Mutating a nanobody against bacterial shikimate kinase

The starting design was a 116-residue nanobody set against bacterial shikimate kinase, with all three CDR loops and part of the framework touching the enzyme. All structures and binding effects described here were predicted by computation, and none was measured.

Target sequence: MAKQNIILTGFMGTGKTTVGKLLAAHLGYDFVDTDHLIEVRSGQSIPEIFREKGEAAFREMEAALACELAEKKALVISTGGRMMLDPANAKALGRTGTVFCLMATPEEILERVSRDTHIRPLLEAPDPIERIVGLMRQREEGYGRFPRLMTSGKTPAQVMADLLRMLSSEKA

Starting nanobody: EVQLQASGGGLVQAGGSLRLSCAASRSISSDWAMGWYRQAPGKQRELVASIYGNGTTYYPDSVKGRFAISRDNAENTVYLQMNSLKPEDTAVYYCNTVNEYFQHFWGQGTQVTVSS

The predicted pose of the binder on its target:
């Protein structure tokens, strides 16, 4: 059977949610943001989960959600930046979905993250660009497992058009 | 909540060496970035060393070749070896870790004073 789901992954600040909503509307699919769903179900923000419950608890929530969503169809799923780098999650979601990694320049990621006023107090470093570059390089091999699409300099509609072209190529 | 405890600061003569340690209160994922920042009086806090889960390191030009960062994941500890110290290195040194959501966790500082 053809894969019935589309998975958008990549760092925060790459436009996954905006593009994902447009793509879902275009295809007549439902849209799911895994980070948002975890926050709603837990009653805590992601930063609160990390501070109060720790990373392991958050990764368990991601794994449970990966298994749950893999059994559904006709979804566009925007994942947290690390969710698809876990081999078990990638295997589960990749079985029923086609995965794309959205990319943006480190400068654009920093700009988007810095504009979020309830996140800004947590960004204490005056210039985190080298930390962003380093984190992106650390994940380059893992993200390289998936088709990548640079979003910088493009509108959400242009990014969606590119994804639709890539989807047509995948069916070949 | 992760708590970071920096130690190993002190007074040293120019040209000398110090080794800072930073212990985490619980296990830190290997793919969180860890690092050291410093802040001299009246100046902004600046990054002086980073180490990532793949072992890659970063140093600004001001300390490159003189400082070396390492981490011991089994001990939840990161180290900063500081060699060829200069009076300009005088500052409070803070250890730090950062996750993929760019959320920072900071330690209390340790004072390093380099006399001429």
């Amino acid at each position: 059977m053809a894969k019935q789901n589309i998975i958008l992954t990549g760092f925060m600040g790459t436009g996954k949610t905006t593009v994902g909503k447009l793509l879902a509307a275009h295809l007549g699919y439902d849209f799911v943001d895994t980070d948002h769903l975890i926050e709603v179900r837990s009653g805590q923000s992601i930063p609160e989960i990390f501070r109060e419950k720790g990373e392991a608890a958050f990764r368990e929530m991601e794994a449970a959600l990966a298994c749950e969503l893999a059994e559904k169809k006709a979804l566009v799923i925007s994942t947290g930046g690390r969710m698809m780098l876990d081999p078990a999650n990638a295997k589960a979601l990749g079985r029923t979905g086609t995965v794309f990694c959205l990319m943006a320049t480190p400068e654009e990621i920093l700009e988007r993250v810095s504009r979020d006023t309830h996140i800004r107090p947590l960004l204490e470093a005056p210039d985190p660009i080298e930390r962003i570059v380093g984190l992106m390089r650390q994940r380059e091999e893992g993200y390289g497992r998936f088709p990548r699409l640079m979003t910088s300099g493009k509108t959400p509609a242009q990014v969606m058009a590119d994804l639709l072209r890539m989807l047509s190529s995948e069916k070949a | 909540e992760v708590q970071l405890q920096a130690s190993g600061g002190g007074l040293v003569q120019a040209g000398g060496s110090l080794r800072l340690s930073c212990a985490a209160s619980r296990s830190i994922s290997s793919d969180w970035a860890m690092g050291w920042y410093r802040q001299a009086p009246g100046k902004q806090r600046e990054l002086v060393a980073s180490i990532y889960g793949n072992g890659t390191t970063y140093y600004p030009d001001s300390v490159k070749g003189r400082f070396a960062i390492s981490r011991d994941n089994a001990e939840n500890t990161v180290y900063l070896q500081m060699n060829s110290l200069k009076p300009e290195d005088t500052a409070v040194y803070y250890c730090n870790t950062v996750n993929e959501y760019f959320q920072h966790f900071w330690g209390q500082g340790t004072q390093v004073t380099v006399s001429s």

Numbering is sequential along each chain, with no antibody scheme applied. The binder's CDR1 lay against target E55, R82, Q138 and R139, and CDR2 followed the target helix from E130 to Q138. In CDR3, Y101 sat among target M12, D35, I46, F50 and F58, while F102 met a hydrophobic patch that included target V113, L123 and I132. Binder Y37, S50 and N96 hydrogen-bonded to target R131. Each candidate was made from the best design so far, called the baseline.

The first candidate was S30N/H104D. S30 in CDR1 had no steady target contact, and H104 in CDR3 made a backbone hydrogen bond to target R51. Assessed for binding, the variant was predicted to hold the target more strongly than the start, and it became the baseline. D104 formed a salt bridge with target R131 and N30 grazed target Q138, while the links from binder D31 to target R139 and binder S50 to R131 disappeared. The new charge pair seemed the likelier cause, but neither mutation was tried alone.

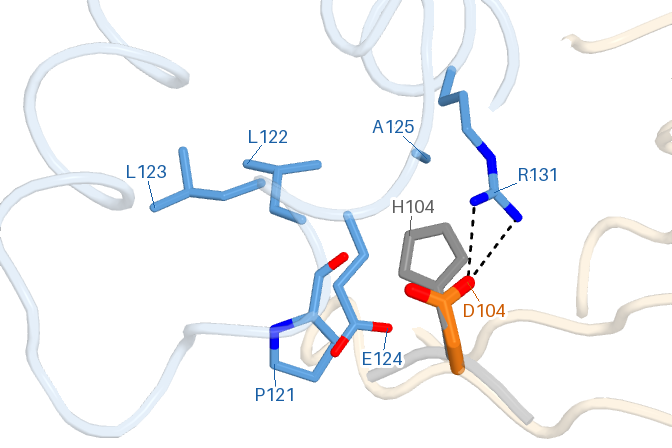
H104D beside target R131 and P121 to A125, with the old side chain gray, the new one orange and target residues blue. The close-ups each come from a single predicted structure, whose polar contacts are dashed; the text goes by what most predictions agree on, which may be fewer bonds.

A33G removed a CDR1 methyl group that only brushed target L135. The variant came out with about the same predicted binding, so the baseline stayed. G33 lightly touched target L135 and Q138, and binder D31 picked up contacts with target Q138 and R139. The methyl apparently contributed little in this setting.

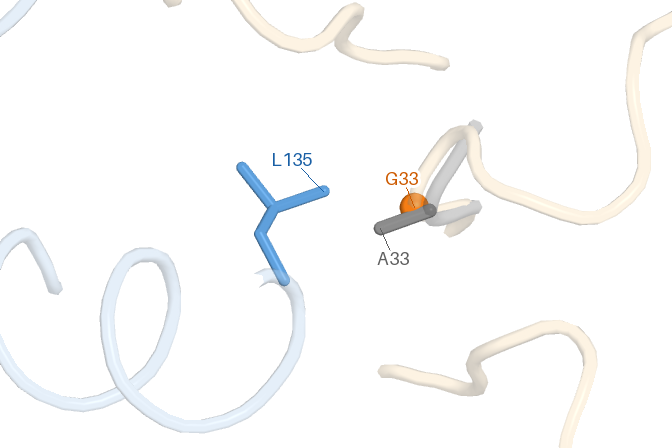
A33G next to target L135.

D31Q replaced a CDR1 aspartate that formed a salt bridge with target R82, bonded through its backbone to target Q138 and lay near the like charge of target E55. Predicted binding went down sharply, and D31 was kept. The variant could not be placed reliably, leaving no new contacts to interpret. Losing the attraction to R82 may have outweighed any relief from repulsion by E55.

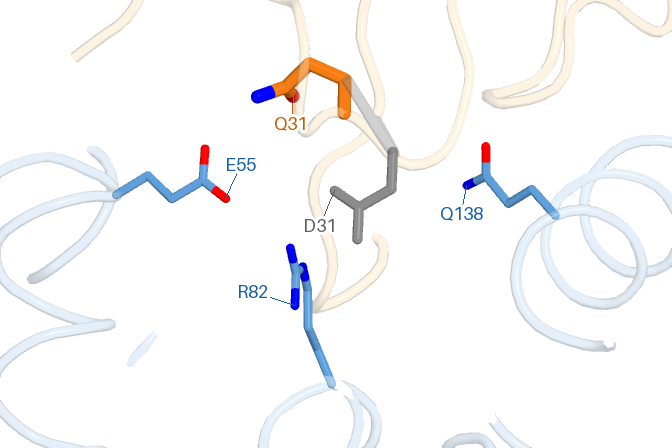
D31Q laid onto the earlier design's pose, with target E55, R82 and Q138.

I28P/E100F changed two loops. I28 in CDR1 just reached target E55, and E100 in CDR3 paired with target R59 while lying near the negative target E62. The variant was expected to bind less avidly than the baseline and was set aside. P28 made no steady contact, F100 rested against target R82 and R139, and binder N99 gained contact with target F50. Either the lost salt bridge or a proline constraining CDR1 could have been responsible.

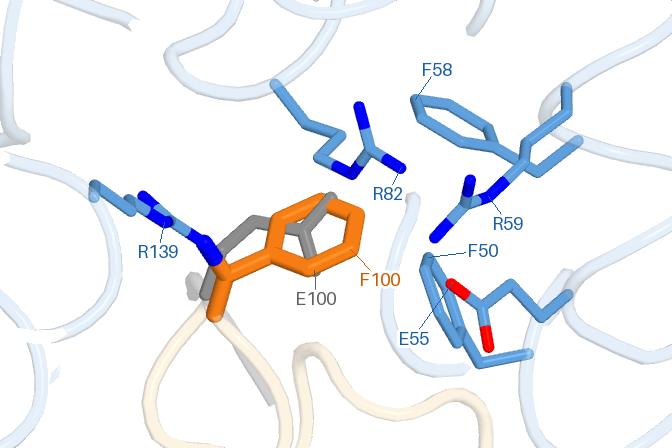
E100F among target F50, E55, F58, R59, R82 and R139.

Y101L exchanged the CDR3 tyrosine that nestled among target M12, I46, F50 and F58 and hydrogen-bonded to target D35. Its computed effect was to reduce binding greatly, so Y101 stayed. Leucine touched target I46, P47 and F50 but no longer reached M12, D35 or F58. This pocket appeared to need more than hydrophobic character, probably both the ring's reach and its polar tip.

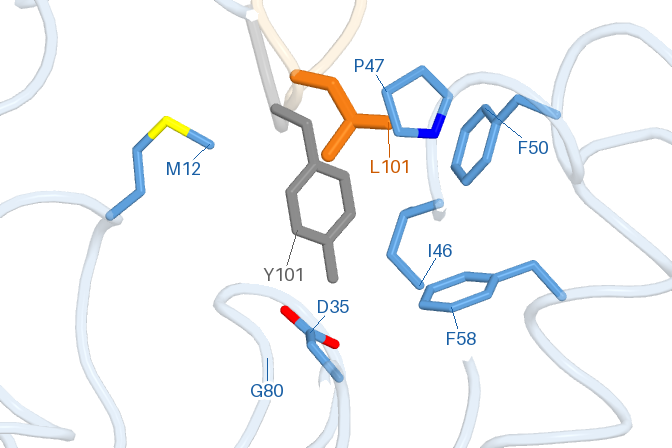
Y101L with target M12, D35, I46, P47, F50 and F58.

Q103L altered a CDR3 glutamine that lay against target P47 and hydrogen-bonded to its backbone. When binding was assessed, the variant was predicted to bind more strongly than the baseline, and L103 was carried forward. Leucine covered both P47 and target F50. Binder D31, A33 and W106 gained contacts with target R139, L135 and A125 respectively, though binder D104 lost its salt bridge. Proline and phenylalanine offer a nonpolar surface, and burying it was probably worth more than the hydrogen bond.

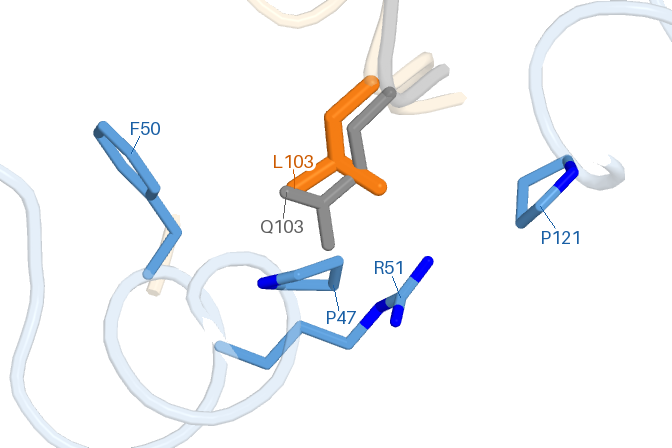
Q103L near target P47, F50, R51 and P121.

Y52L replaced a CDR2 tyrosine that lay along target G134, L135 and Q138 and hydrogen-bonded to the backbone of target E130. The prediction here was much worse binding, and the baseline stood. Leucine retained G134 and Q138 but lost L135 and the hydrogen bond. Binder A33 and N54 also lost contacts, although binder E100 and D104 gained salt bridges. Glycine leaves a flat spot on a helix, which a broad ring probably covered better than a branched chain.

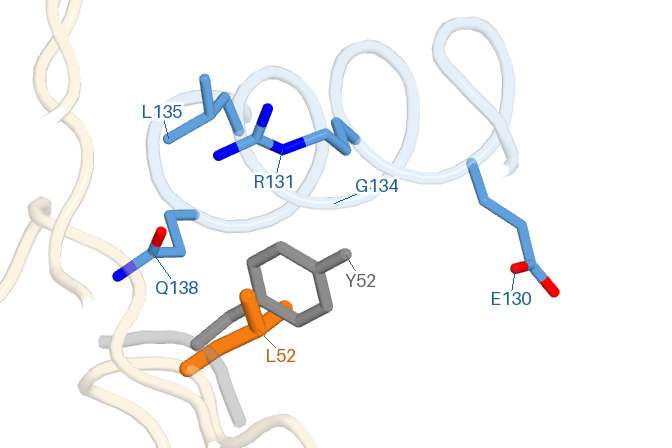
Y52L against target E130, R131, G134, L135 and Q138.

S29R put a long, positive side chain in CDR1, where serine had only skimmed target E55 and R82. Modelled binding went down, and S29 was retained. Arginine formed a salt bridge with E55 but also came close to target R59 and R82, and binder W32 lost its hydrogen bond to E55. Repulsion from the neighbouring arginines plausibly cost more than the new pair supplied.

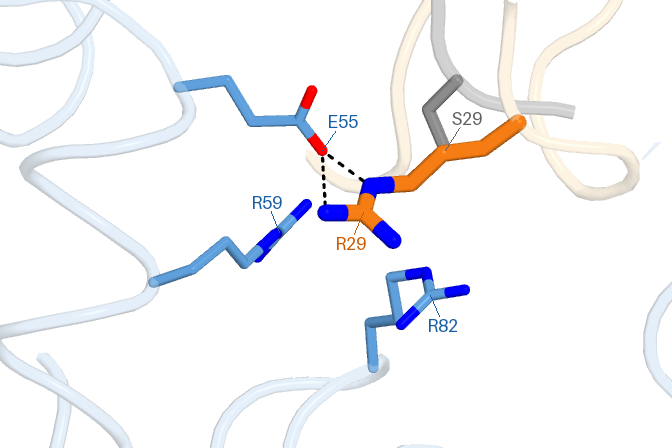
S29R beside target E55, R59 and R82.

Y58R/F102T changed two aromatic residues. Y58 in CDR2 leaned on target E130, and F102 in CDR3 was surrounded by target F11, M12, I109, V113, L122, I132 and L135. The variant was predicted to bind far less avidly than the baseline and was dropped. The pose shifted, leaving T102 against target P47 and F50. R58 paired with E130 but sat near the positive target R137. Emptying the hydrophobic pocket seemed the larger problem, although the two effects were not separated.

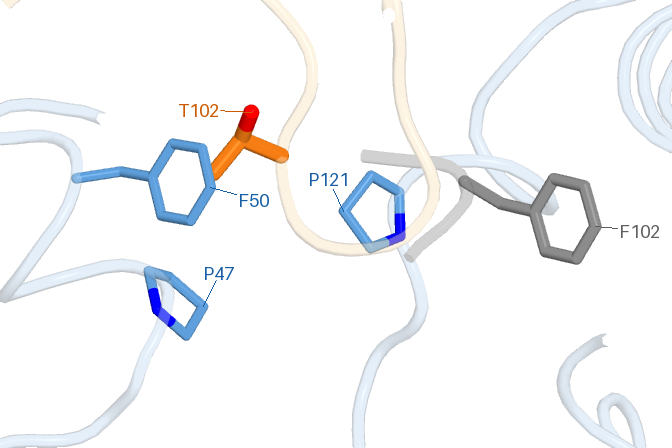
F102T with target P47, F50 and P121, the old binder laid onto the new pose.

V98F enlarged a CDR3 residue that rested against target R131. What it did was boost predicted binding, and the candidate became the baseline. Phenylalanine spanned both R131 and target L135. CDR1 contacts also rearranged: binder S29 bonded to target E55, N30 took over from D31 the backbone bond to target Q138, and D31 traded target R139 for R59. The ring likely filled space along the helix that valine had left open.

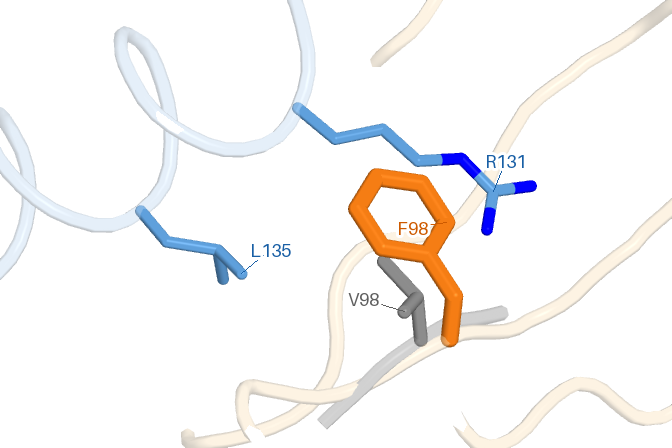
V98F against target R131 and L135.

Y52L/N99G combined the earlier CDR2 mutation with one in CDR3. Y52 still engaged target E130, G134 and L135, while N99 made only glancing contact with target F50 and L135. On assessment, the variant's computed binding was far weaker than the baseline's, and it was discarded. L52 kept only G134, G99 grazed L135, and binder E100 now lay near the like charges of target E55 and E62. Y52L had been very costly alone and could have explained this, leaving the glycine's share unknown.

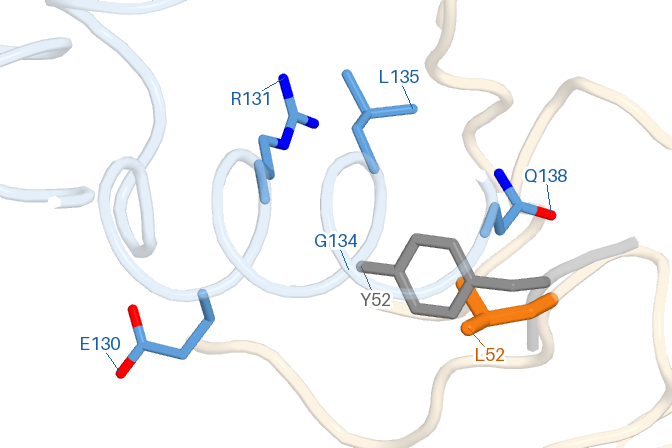
Y52L, from the Y52L/N99G pair, with target E130, R131, G134, L135 and Q138.

In N30R/F98I, the outgoing N30 had a backbone hydrogen bond to target Q138, and F98 lay across target R131 and L135. This variant came out worse in predicted binding, so neither mutation was kept. R30 had no steady contact, and I98 touched only R131, as valine had. That fitted the idea that a ring was needed to reach L135, though the change in CDR1 may also have mattered.

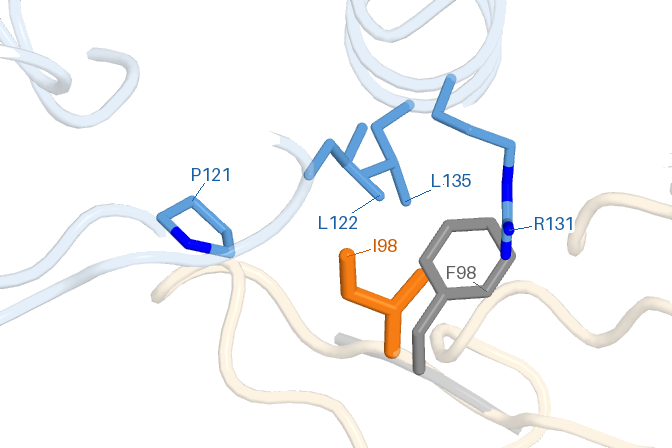
F98I near target P121, L122, R131 and L135.

N96Y/N99G replaced two CDR3 asparagines. N96 hydrogen-bonded to target R131, and N99 lightly touched target F50 and L135. Predicted binding fell steeply, and the baseline was unchanged. Y96 merely brushed R131, G99 skimmed L135, and binder N30, D31 and W32 lost polar contacts. The missing bond to R131, the tyrosine's bulk or a more flexible loop could each have contributed, as N99G was never tried alone.

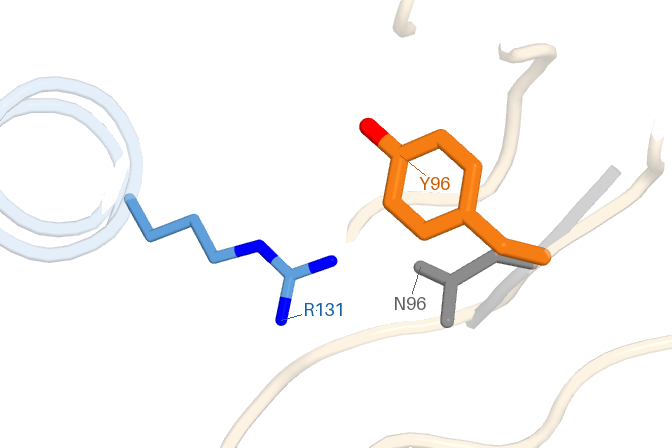
N96Y beside target R131.

N30I/N54D changed two residues that met target Q138, N30 through a backbone hydrogen bond and N54, in CDR2, by resting against it. The variant was expected to bind about as well as the baseline, which stayed in place. I30 preserved the backbone bond, and D54 formed a salt bridge with target R137, but binder D31 lost its bridge to target R59. The gains and losses may have cancelled.

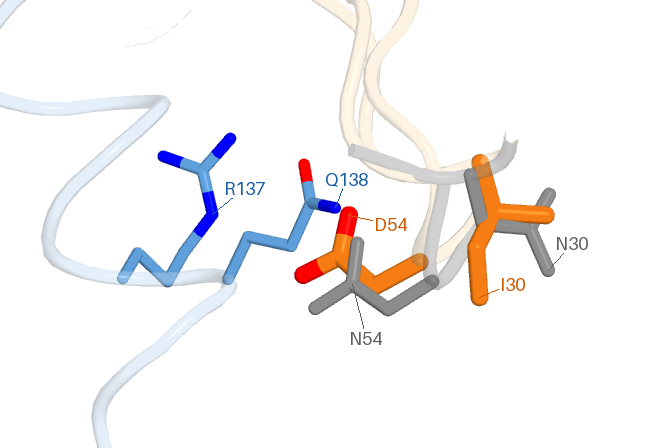
N54D and N30I with target R137 and Q138.

E100V/Y101K altered neighbours in CDR3. E100 by then touched target F11 and paired with target R139, while Y101 occupied its pocket beside target D35. The pair's modelled effect was a large reduction in binding, and it was not kept. V100 contacted target F11, M12 and L135. K101 formed a salt bridge with D35 and retained target I46 and F58, but lost M12 and F50. A charge pair apparently could not replace the ring, although removing the glutamate may have added to the cost.

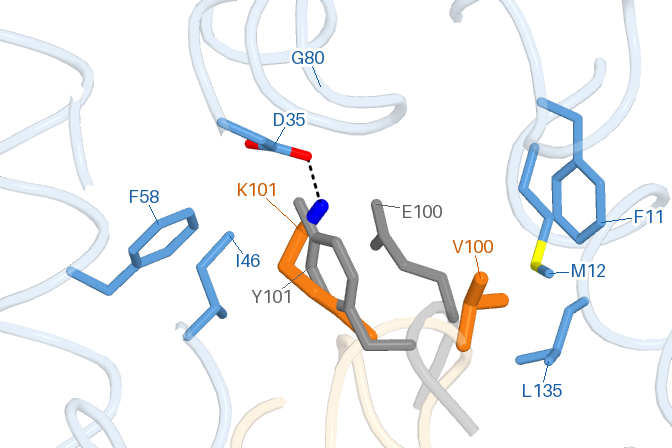
Y101K and E100V among target F11, M12, D35, I46, F58 and L135.

E100R/F102I reversed the charge facing target R139 and replaced the ring held among target M12, V113, L122, L123 and I132. Assessed against the baseline, the variant was predicted to bind far less strongly and was rejected. No dependable pose emerged, so contacts could not explain the result. Repulsion from R139 and a poorly filled pocket were both plausible.

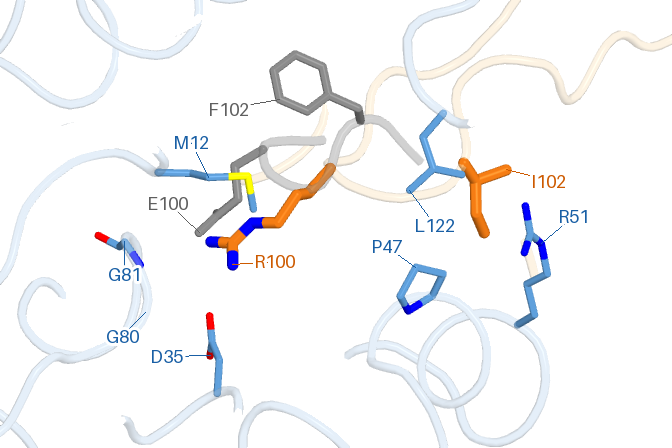
F102I and E100R laid onto the earlier design's pose, with target M12, D35, P47, R51 and L122.

The best design overall was S30N/V98F/Q103L/H104D. It had a confidently modelled interface and was predicted to bind far better than the start.

Final nanobody: EVQLQASGGGLVQAGGSLRLSCAASRSISNDWAMGWYRQAPGKQRELVASIYGNGTTYYPDSVKGRFAISRDNAENTVYLQMNSLKPEDTAVYYCNTFNEYFLDFWGQGTQVTVSS

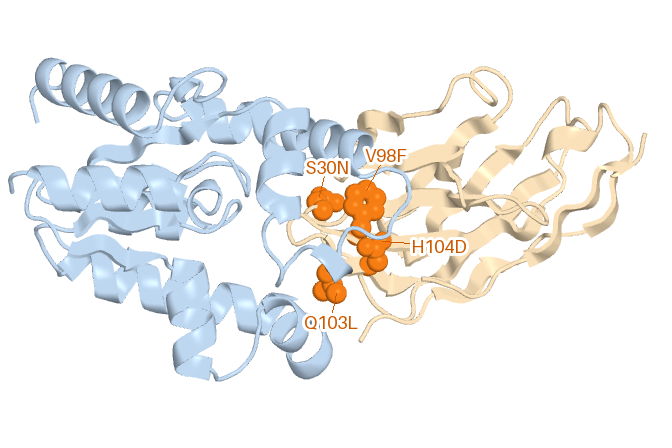
The whole final complex, with the target pale blue, the binder pale orange and the side chains that differ from the start as orange spheres.

Against this target, the predictions favored a binder with an aromatic and hydrophobic core. Single mutations supported tyrosine at 101 for the pocket beside target D35, tyrosine at 52 over target G134, phenylalanine at 98 across target R131 and L135, and leucine at 103 on target P47 and F50. Phenylalanine at 102 also appeared important for the pocket around target M12 and I132, though it was changed only in pairs.

Around that core, the predictions favored acidic or polar binder residues facing the target's arginines: most clearly D31 at target R82 and, on evidence from paired mutations, E100 at target R139 and N96 and D104 at target R131. They argued against replacing the core rings with nonaromatic side chains, putting positive charge near target R59 and R82, or giving up a well-filled pocket to gain a salt bridge.